Engineer: The target is a bacterial ketosteroid isomerase-like protein: MNIKGKAEKTKKIIIEKPAPIFNSKGIAGDEINRKAPIPITLLEQYIAGWRMHDTNAILATLTPDCIVTESFGPVYRGHAYVKRWIAAWFAENGRILNWTIQDLQSLGDVETAEWTFHYTWRGEEKSFDGATIAKLHEGKILYLREYATTAPLYDWRGEWRPL

The starting design is a 65-residue minibinder: MLDFDLDEDQEIIIIYKAPGKTIVFRGTKAGDKYYLLVTDSDGETRPKKFETLEALKEYIEEQIQ

The predicted pose of the binder on its target:
Amino acid sequence: MNIKGKAEKTKKIIIEKPAPIFNSKGIAGDEINRKAPIPITLLEQYIAGWRMHDTNAILATLTPDCIVTESFGPVYRGHAYVKRWIAAWFAENGRILNWTIQDLQSLGDVETAEWTFHYTWRGEEKSFDGATIAKLHEGKILYLREYATTAPLYDWRGEWRPL
Amino acid sequence: MLDFDLDEDQEIIIIYKAPGKTIVFRGTKAGDKYYLLVTDSDGETRPKKFETLEALKEYIEEQIQ
């Protein structure tokens, strides 16, 4: 007897609106969109929480004993310090204009993202490219570390830009 | 109206396909609120927050009309 029968964790619904009779099935758009989406990652939820300024959504992705490291040096240990950080960052006139993920990988208990971060801080608009490594414990982020490129990216054409 | 429940530790993936357009909705519940990640054909993912499951469903239905 299975007293604890389990409902499916991930529910999937597909809604198709057929093309008009004159459209060819060979249109590249249909082929491009056939890949199954992956489940929502904790990194995506963490970033979304920041983009919405939703402290509870951010904290929900993190273990109580999380370690969050910013690329600029600060290490935030545990929910209390992460909560103080979120409040302080927005209180210093921080605004997230965009946080765009260019690449996202999930394998076992590790999630990684490469991204561009666009923000204002004290009236200045800034942008940089970076990456995050997240290590999970029991379905939440225990370890999150951000890295940033040190300079704007460019195509190297045989000469290096001045430092 | 879309017919599904969404409890904590569950997620919903809704894939809308129309000529030249695909939208992927990925939904979760956290605490007493409901969240969507909406990915359009341009690859942009946009987060949305709702106070009720019904509001989340109404949003999706508006996008797929």

How does it sit?

Analyst: The binder's first strand pairs with the target's backbone from Lys9 to Lys17. Its other strands cover target Pro37 and Ile40 and a largely helical patch containing Glu44, Arg51, Met52 and Asp54. All structures and binding effects here are computed, so confirming them would take experiments.

Engineer: What does p.Lys17Tyr do in the binder's first strand?

Analyst: It is predicted to diminish binding sharply. Binder Lys17 pairs with the backbone of target Ile15 and Lys17 and lies against Glu16, whereas the mutant has no reliable placement. A flexible, positive side chain probably suits that acidic neighbour better than a ring.

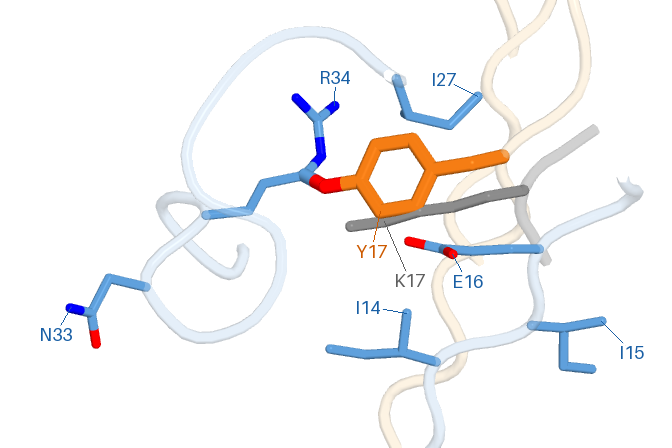
The p.Lys17Tyr change, with the old side chain gray, the new one orange, and target residues including Ile15 and Glu16 blue. Each close-up shows one of several predicted models, with close polar atoms joined by dashes; only those that persist from model to model count as bonds in the text.

Engineer: And p.Ile12Phe, on the same strand?

Analyst: This change is predicted to boost binding, and the mutant becomes the baseline. Isoleucine touches target Lys11 and Ile13, while phenylalanine keeps only Lys11. The ring may cover the lysine's hydrocarbon stem better, though the contacts alone don't explain the gain.

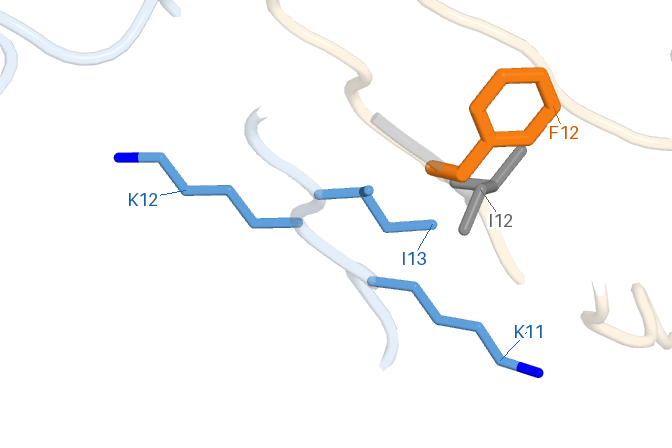
The p.Ile12Phe change beside target Lys11, Lys12 and Ile13.

Engineer: What about p.Lys17Leu?

Analyst: Predicted binding is greatly diminished. Lysine's strand pairing and contact with target Glu16 give way to an uncertain pose. With both leucine and tyrosine faring badly, hydrophobic bulk seems a poor substitute for the charge.

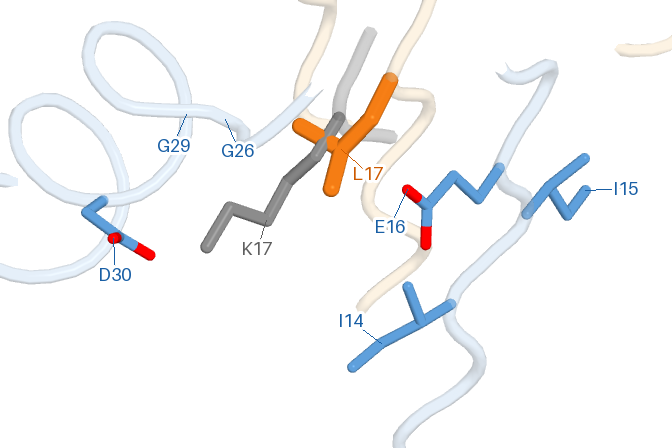
The p.Lys17Leu change near target Ile15, Glu16 and Asp30.

Engineer: How does p.Ile15Tyr fare, also in the first strand?

Analyst: It is predicted to diminish binding. Backbone pairing with target Ile13 and Ile15 survives, but the side chain trades target Pro37 for Lys12, Ile14 and Ala36. Binder Ile13 also loses that proline, suggesting the ring is too large for the original fit.

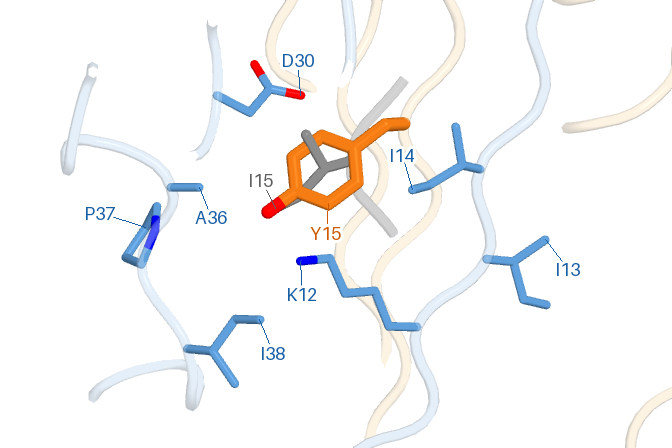
The p.Ile15Tyr change among target Lys12, Ile14, Ala36 and Pro37.

Engineer: What happens with p.Lys48Glu in the fourth strand?

Analyst: The prediction is diminished binding. Either residue only grazes target Met52, so the contacts offer no explanation. Reversing the charge might disturb the binder's own electrostatics.

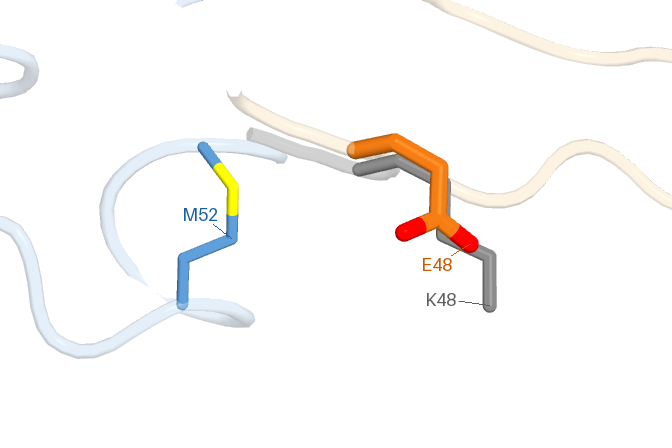
The p.Lys48Glu change beside target Met52.

Engineer: And p.Glu44Lys, on that strand too?

Analyst: That is predicted to diminish binding severely. Binder Glu44 forms a salt bridge with target Arg51 in the baseline, and the mutant cannot be placed with confidence. Lysine presumably turns that attraction into repulsion.

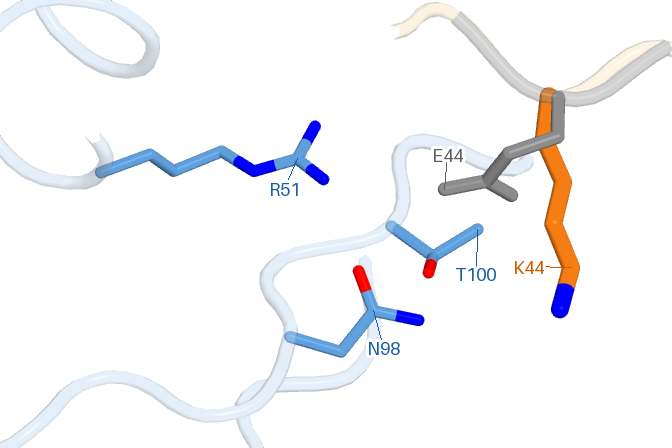
The p.Glu44Lys mutant laid onto the baseline pose, with target Arg51, Asn98 and Thr100.

Engineer: What does p.Tyr35Lys do in the third strand?

Analyst: Binding is predicted to diminish steeply. The tyrosine rests against target Met52 and Ala57 and hydrogen-bonds to Asp54. Lysine could in principle pair with that aspartate, yet no dependable pose emerges, so the ring's packing probably matters.

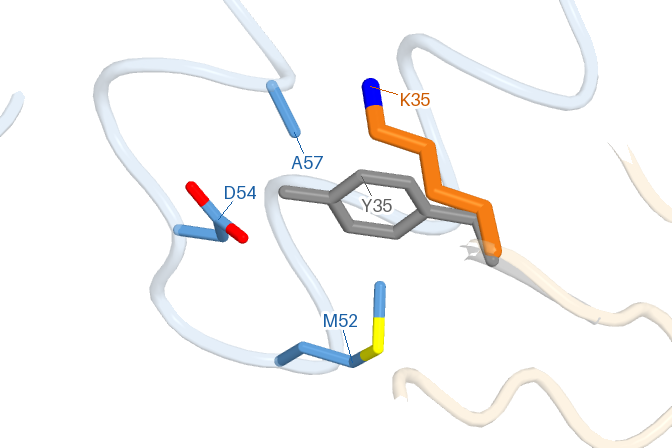
The p.Tyr35Lys mutant laid onto the baseline pose, with target Met52, Asp54 and Ala57.

Engineer: Back on the first strand, how about p.Phe12Gln?

Analyst: It is predicted to diminish binding greatly. Glutamine still touches target Lys11, adds a hydrogen bond to its backbone and reaches target Ile13. However, binder Asp5 loses its bond to that lysine, and binder Ile15 leaves target Pro37. A hydrophobic residue that favours strands may hold this segment in better shape.

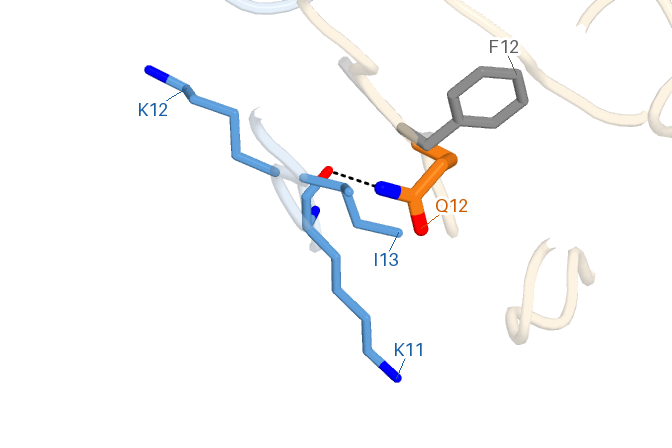
The p.Phe12Gln change beside target Lys11, Lys12 and Ile13.

Engineer: And p.Ile14Leu, two residues along?

Analyst: Predicted binding is essentially unchanged, so the baseline keeps isoleucine. Both isomers lie against target Ile13 and Ile15, which apparently accept either shape. Elsewhere, binder Gln10 gains a hydrogen bond to the target's backbone while binder Glu11 loses one.

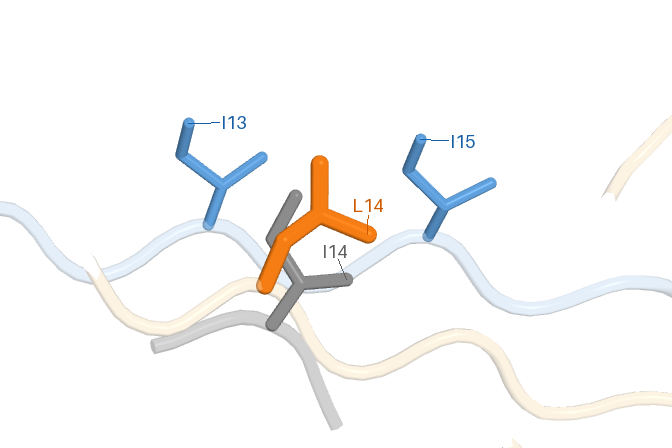
The p.Ile14Leu change beside target Ile13 and Ile15.

Engineer: What comes of p.Thr28Glu in the second strand?

Analyst: Strongly diminished binding is predicted. Threonine just brushes target Ile40 and Gln45, while glutamate, in a shifted pose, touches target Met52 and forms a salt bridge with Arg51. Binder Ile13 and Ile15 both lose target Pro37, so the new bridge seems to come at the expense of the existing fit.

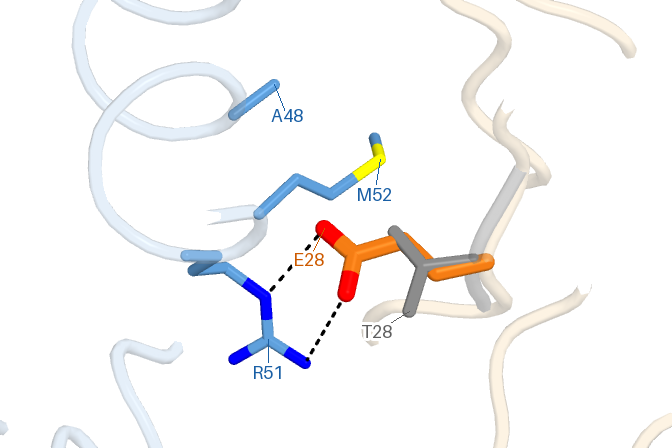
The p.Thr28Glu change with the old binder laid onto the new pose, near target Ala48, Arg51 and Met52.

Engineer: How about p.Phe4Leu, in the binder's opening loop?

Analyst: This one is predicted to diminish binding. Phenylalanine sits against target Ile13, whereas leucine hardly reaches it or Lys11. Binder Glu11 also drops a hydrogen bond to target Thr10 while gaining contact with Ile40. The smaller side chain probably leaves the target's strand less well covered.

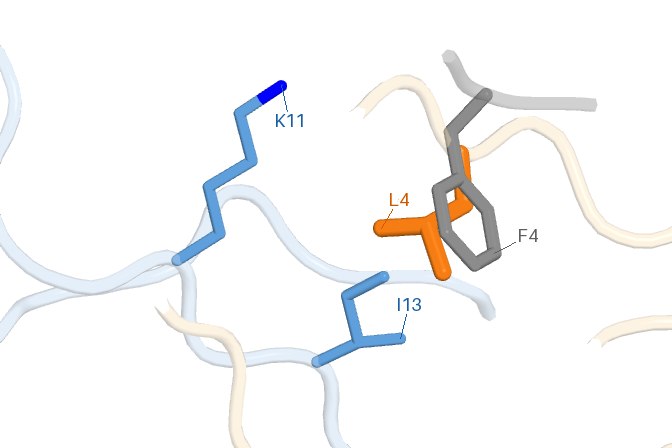
The p.Phe4Leu change beside target Lys11 and Ile13.

Engineer: And p.Gly27Glu in the second strand?

Analyst: It is predicted to diminish binding drastically. Glycine makes only glancing contact with target Ile40, and the mutant has no trustworthy pose. There may be no room for a long, charged side chain, either at the interface or within the binder.

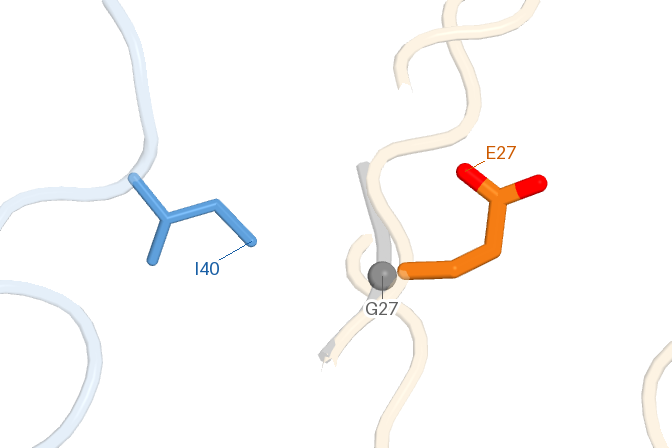
The p.Gly27Glu mutant laid onto the baseline pose, with target Ile40.

Engineer: What does p.Val24Thr do on that strand?

Analyst: Modelled binding is diminished. Valine rests on target Pro37, but threonine finds no lasting partner. The pose moves, bringing binder Arg26 to target Asp54 and taking binder Ile13 and Ile15 off the proline. Since valine and threonine have similar shapes, the polar hydroxyl is the likely cause.

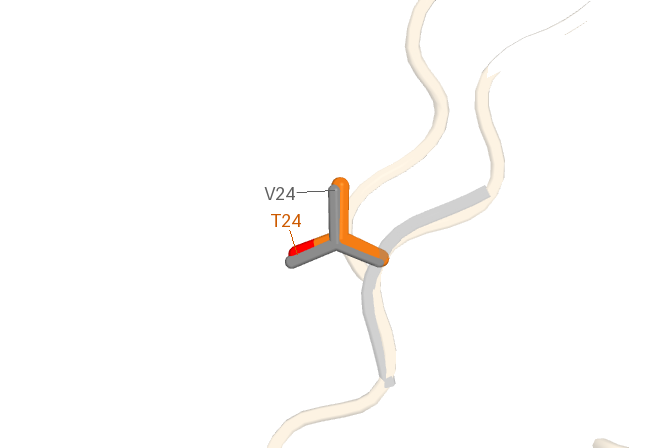
The p.Val24Thr change with the old binder laid onto the new pose and no target residue close enough to draw.

Engineer: How does p.Tyr35His compare with the baseline?

Analyst: It is predicted to diminish binding heavily. The pose becomes uncertain, with nothing dependable replacing tyrosine's contacts to target Met52, Asp54 and Ala57. Histidine is aromatic but shorter, and lysine is long but has no ring, so this site probably needs both ring and reach.

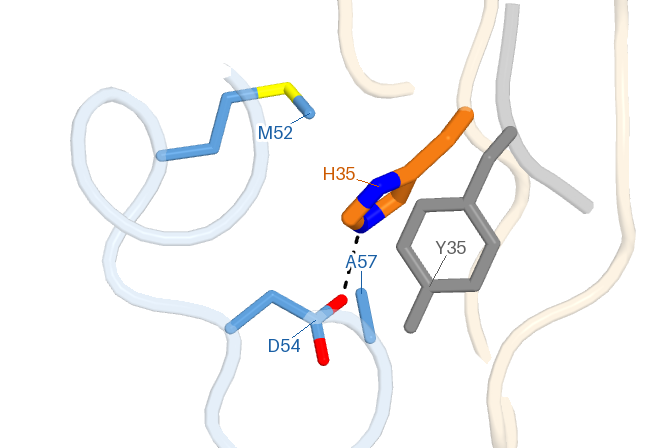
The p.Tyr35His change beside target Met52, Asp54 and Ala57.

Engineer: What about p.Arg46Glu in the fourth strand?

Analyst: A boost in binding is predicted, and the change joins Phe12 in the baseline. The binder's arginine scarcely meets target Arg51, while glutamate forms a salt bridge with it, plausibly replacing repulsion with attraction. Packing also adjusts: binder Ile13 gains target Lys12 and Ile38 but loses Thr10, and both it and binder Ile15 leave target Pro37.

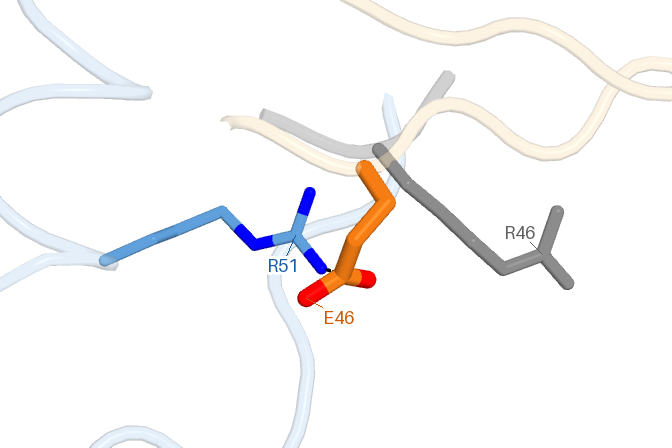
The p.Arg46Glu change beside target Arg51.

Engineer: And p.Thr45Ser, next door?

Analyst: That is predicted to diminish binding sharply. Threonine's backbone hydrogen-bonds to target Arg51, whereas serine bonds to target Asp54 in a displaced pose, and binder Glu11 loses target Pro39 and Ile40. Threonine's branched side chain may steady the strand and keep its backbone in position.

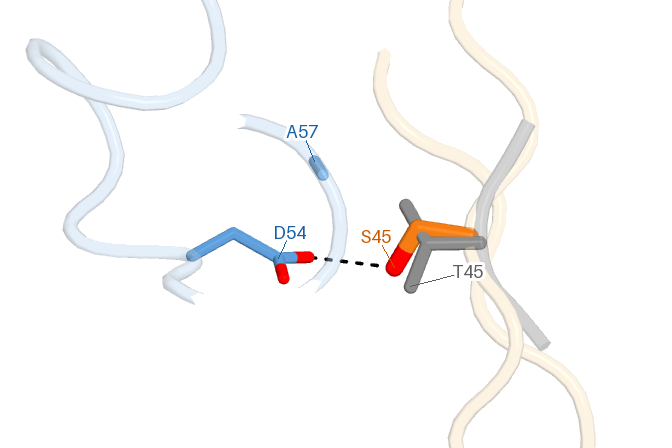
The p.Thr45Ser change with the old binder laid onto the new pose, near target Asp54 and Ala57.

Engineer: What happens with p.Glu11Gln in the first strand?

Analyst: It is predicted to boost binding and enters the baseline. Glutamine gives up target Thr10 but retains the backbone pairing with Lys9 and Lys11, the packing against Pro39 and Ile40, and the bond to Ile40's backbone. Binder Ile13 and Ile15 regain target Pro37, although binder Val24 and Arg26 lose target Ala36. A neutral amide is probably easier to tuck against this nonpolar loop than a charge.

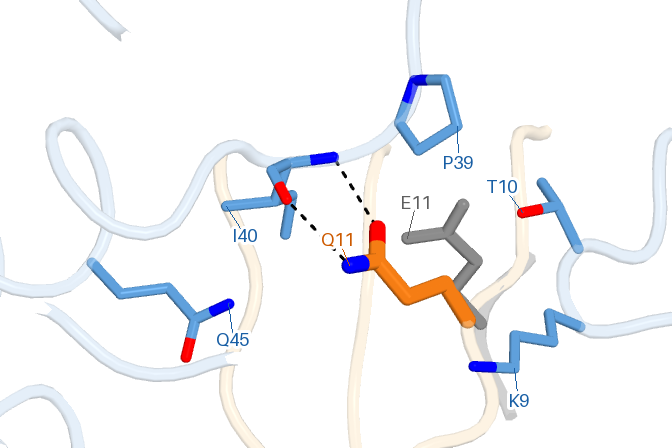
The p.Glu11Gln change among target Lys9, Thr10, Pro39 and Ile40.

Engineer: And p.Lys48Gly in the fourth strand?

Analyst: Predicted binding is greatly diminished. Lysine only skims target Met52, so lost contact hardly explains why the mutant lacks a reliable pose. Glutamate also does worse here, suggesting that lysine supports the binder itself, and flexible glycine may loosen the strand further.

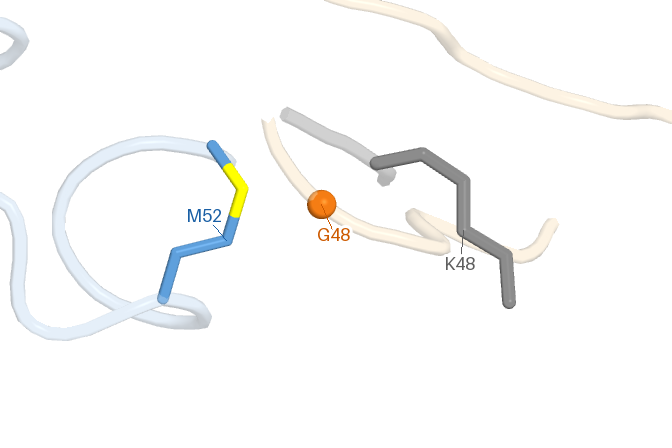
The p.Lys48Gly mutant laid onto the baseline pose, with target Met52.

Engineer: Which mutant ranks highest overall?

Analyst: The one combining p.Ile12Phe, p.Arg46Glu and p.Glu11Gln. Together they are predicted to boost binding greatly over the start, with a confidently modelled interface. Its sequence is: MLDFDLDEDQQFIIIYKAPGKTIVFRGTKAGDKYYLLVTDSDGETEPKKFETLEALKEYIEEQIQ

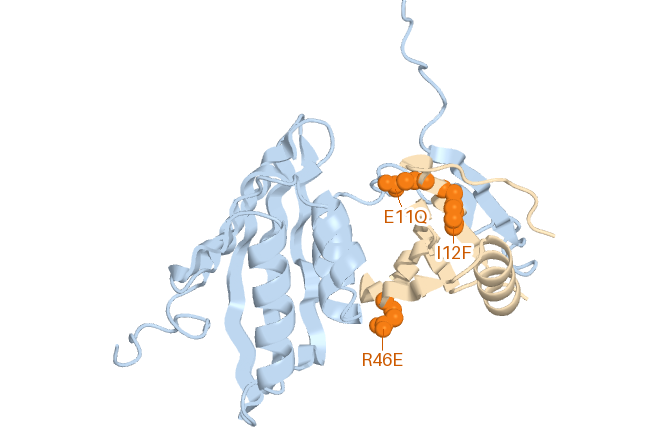
The whole final complex, with the target pale blue, the binder pale orange, and binder Gln11, Phe12 and Glu46 as orange spheres.

Engineer: So what does this target want from a binder?

Analyst: The predictions favour a strand paired along target residues 9 to 17. On the binder, that means a neutral amide at 11, phenylalanine at 12, either isoleucine or leucine at 14, and lysine at 17, close to target Glu16 and Glu31. Binder Phe4 helps cover target Ile13, while the compact hydrophobic side chains of binder Ile13, Ile15 and Val24 surround target Pro37.

At the helical patch, they favour binder Tyr35 against target Met52, Asp54 and Ala57, and binder Glu44, Thr45 and Glu46 by target Arg51. Binder Arg26 and Lys49 form salt bridges with target Glu44 and Asp54 respectively, though no mutant tests them.

They disfavour positive charge facing target Arg51, polar replacements at binder 12 or 24, a bulky ring at 15 and glutamate at 28. Binder Gly27 and Lys48 are best retained despite their slight contact. Across these mutants, new polar contacts are not predicted to pay off when they come with a displaced pose.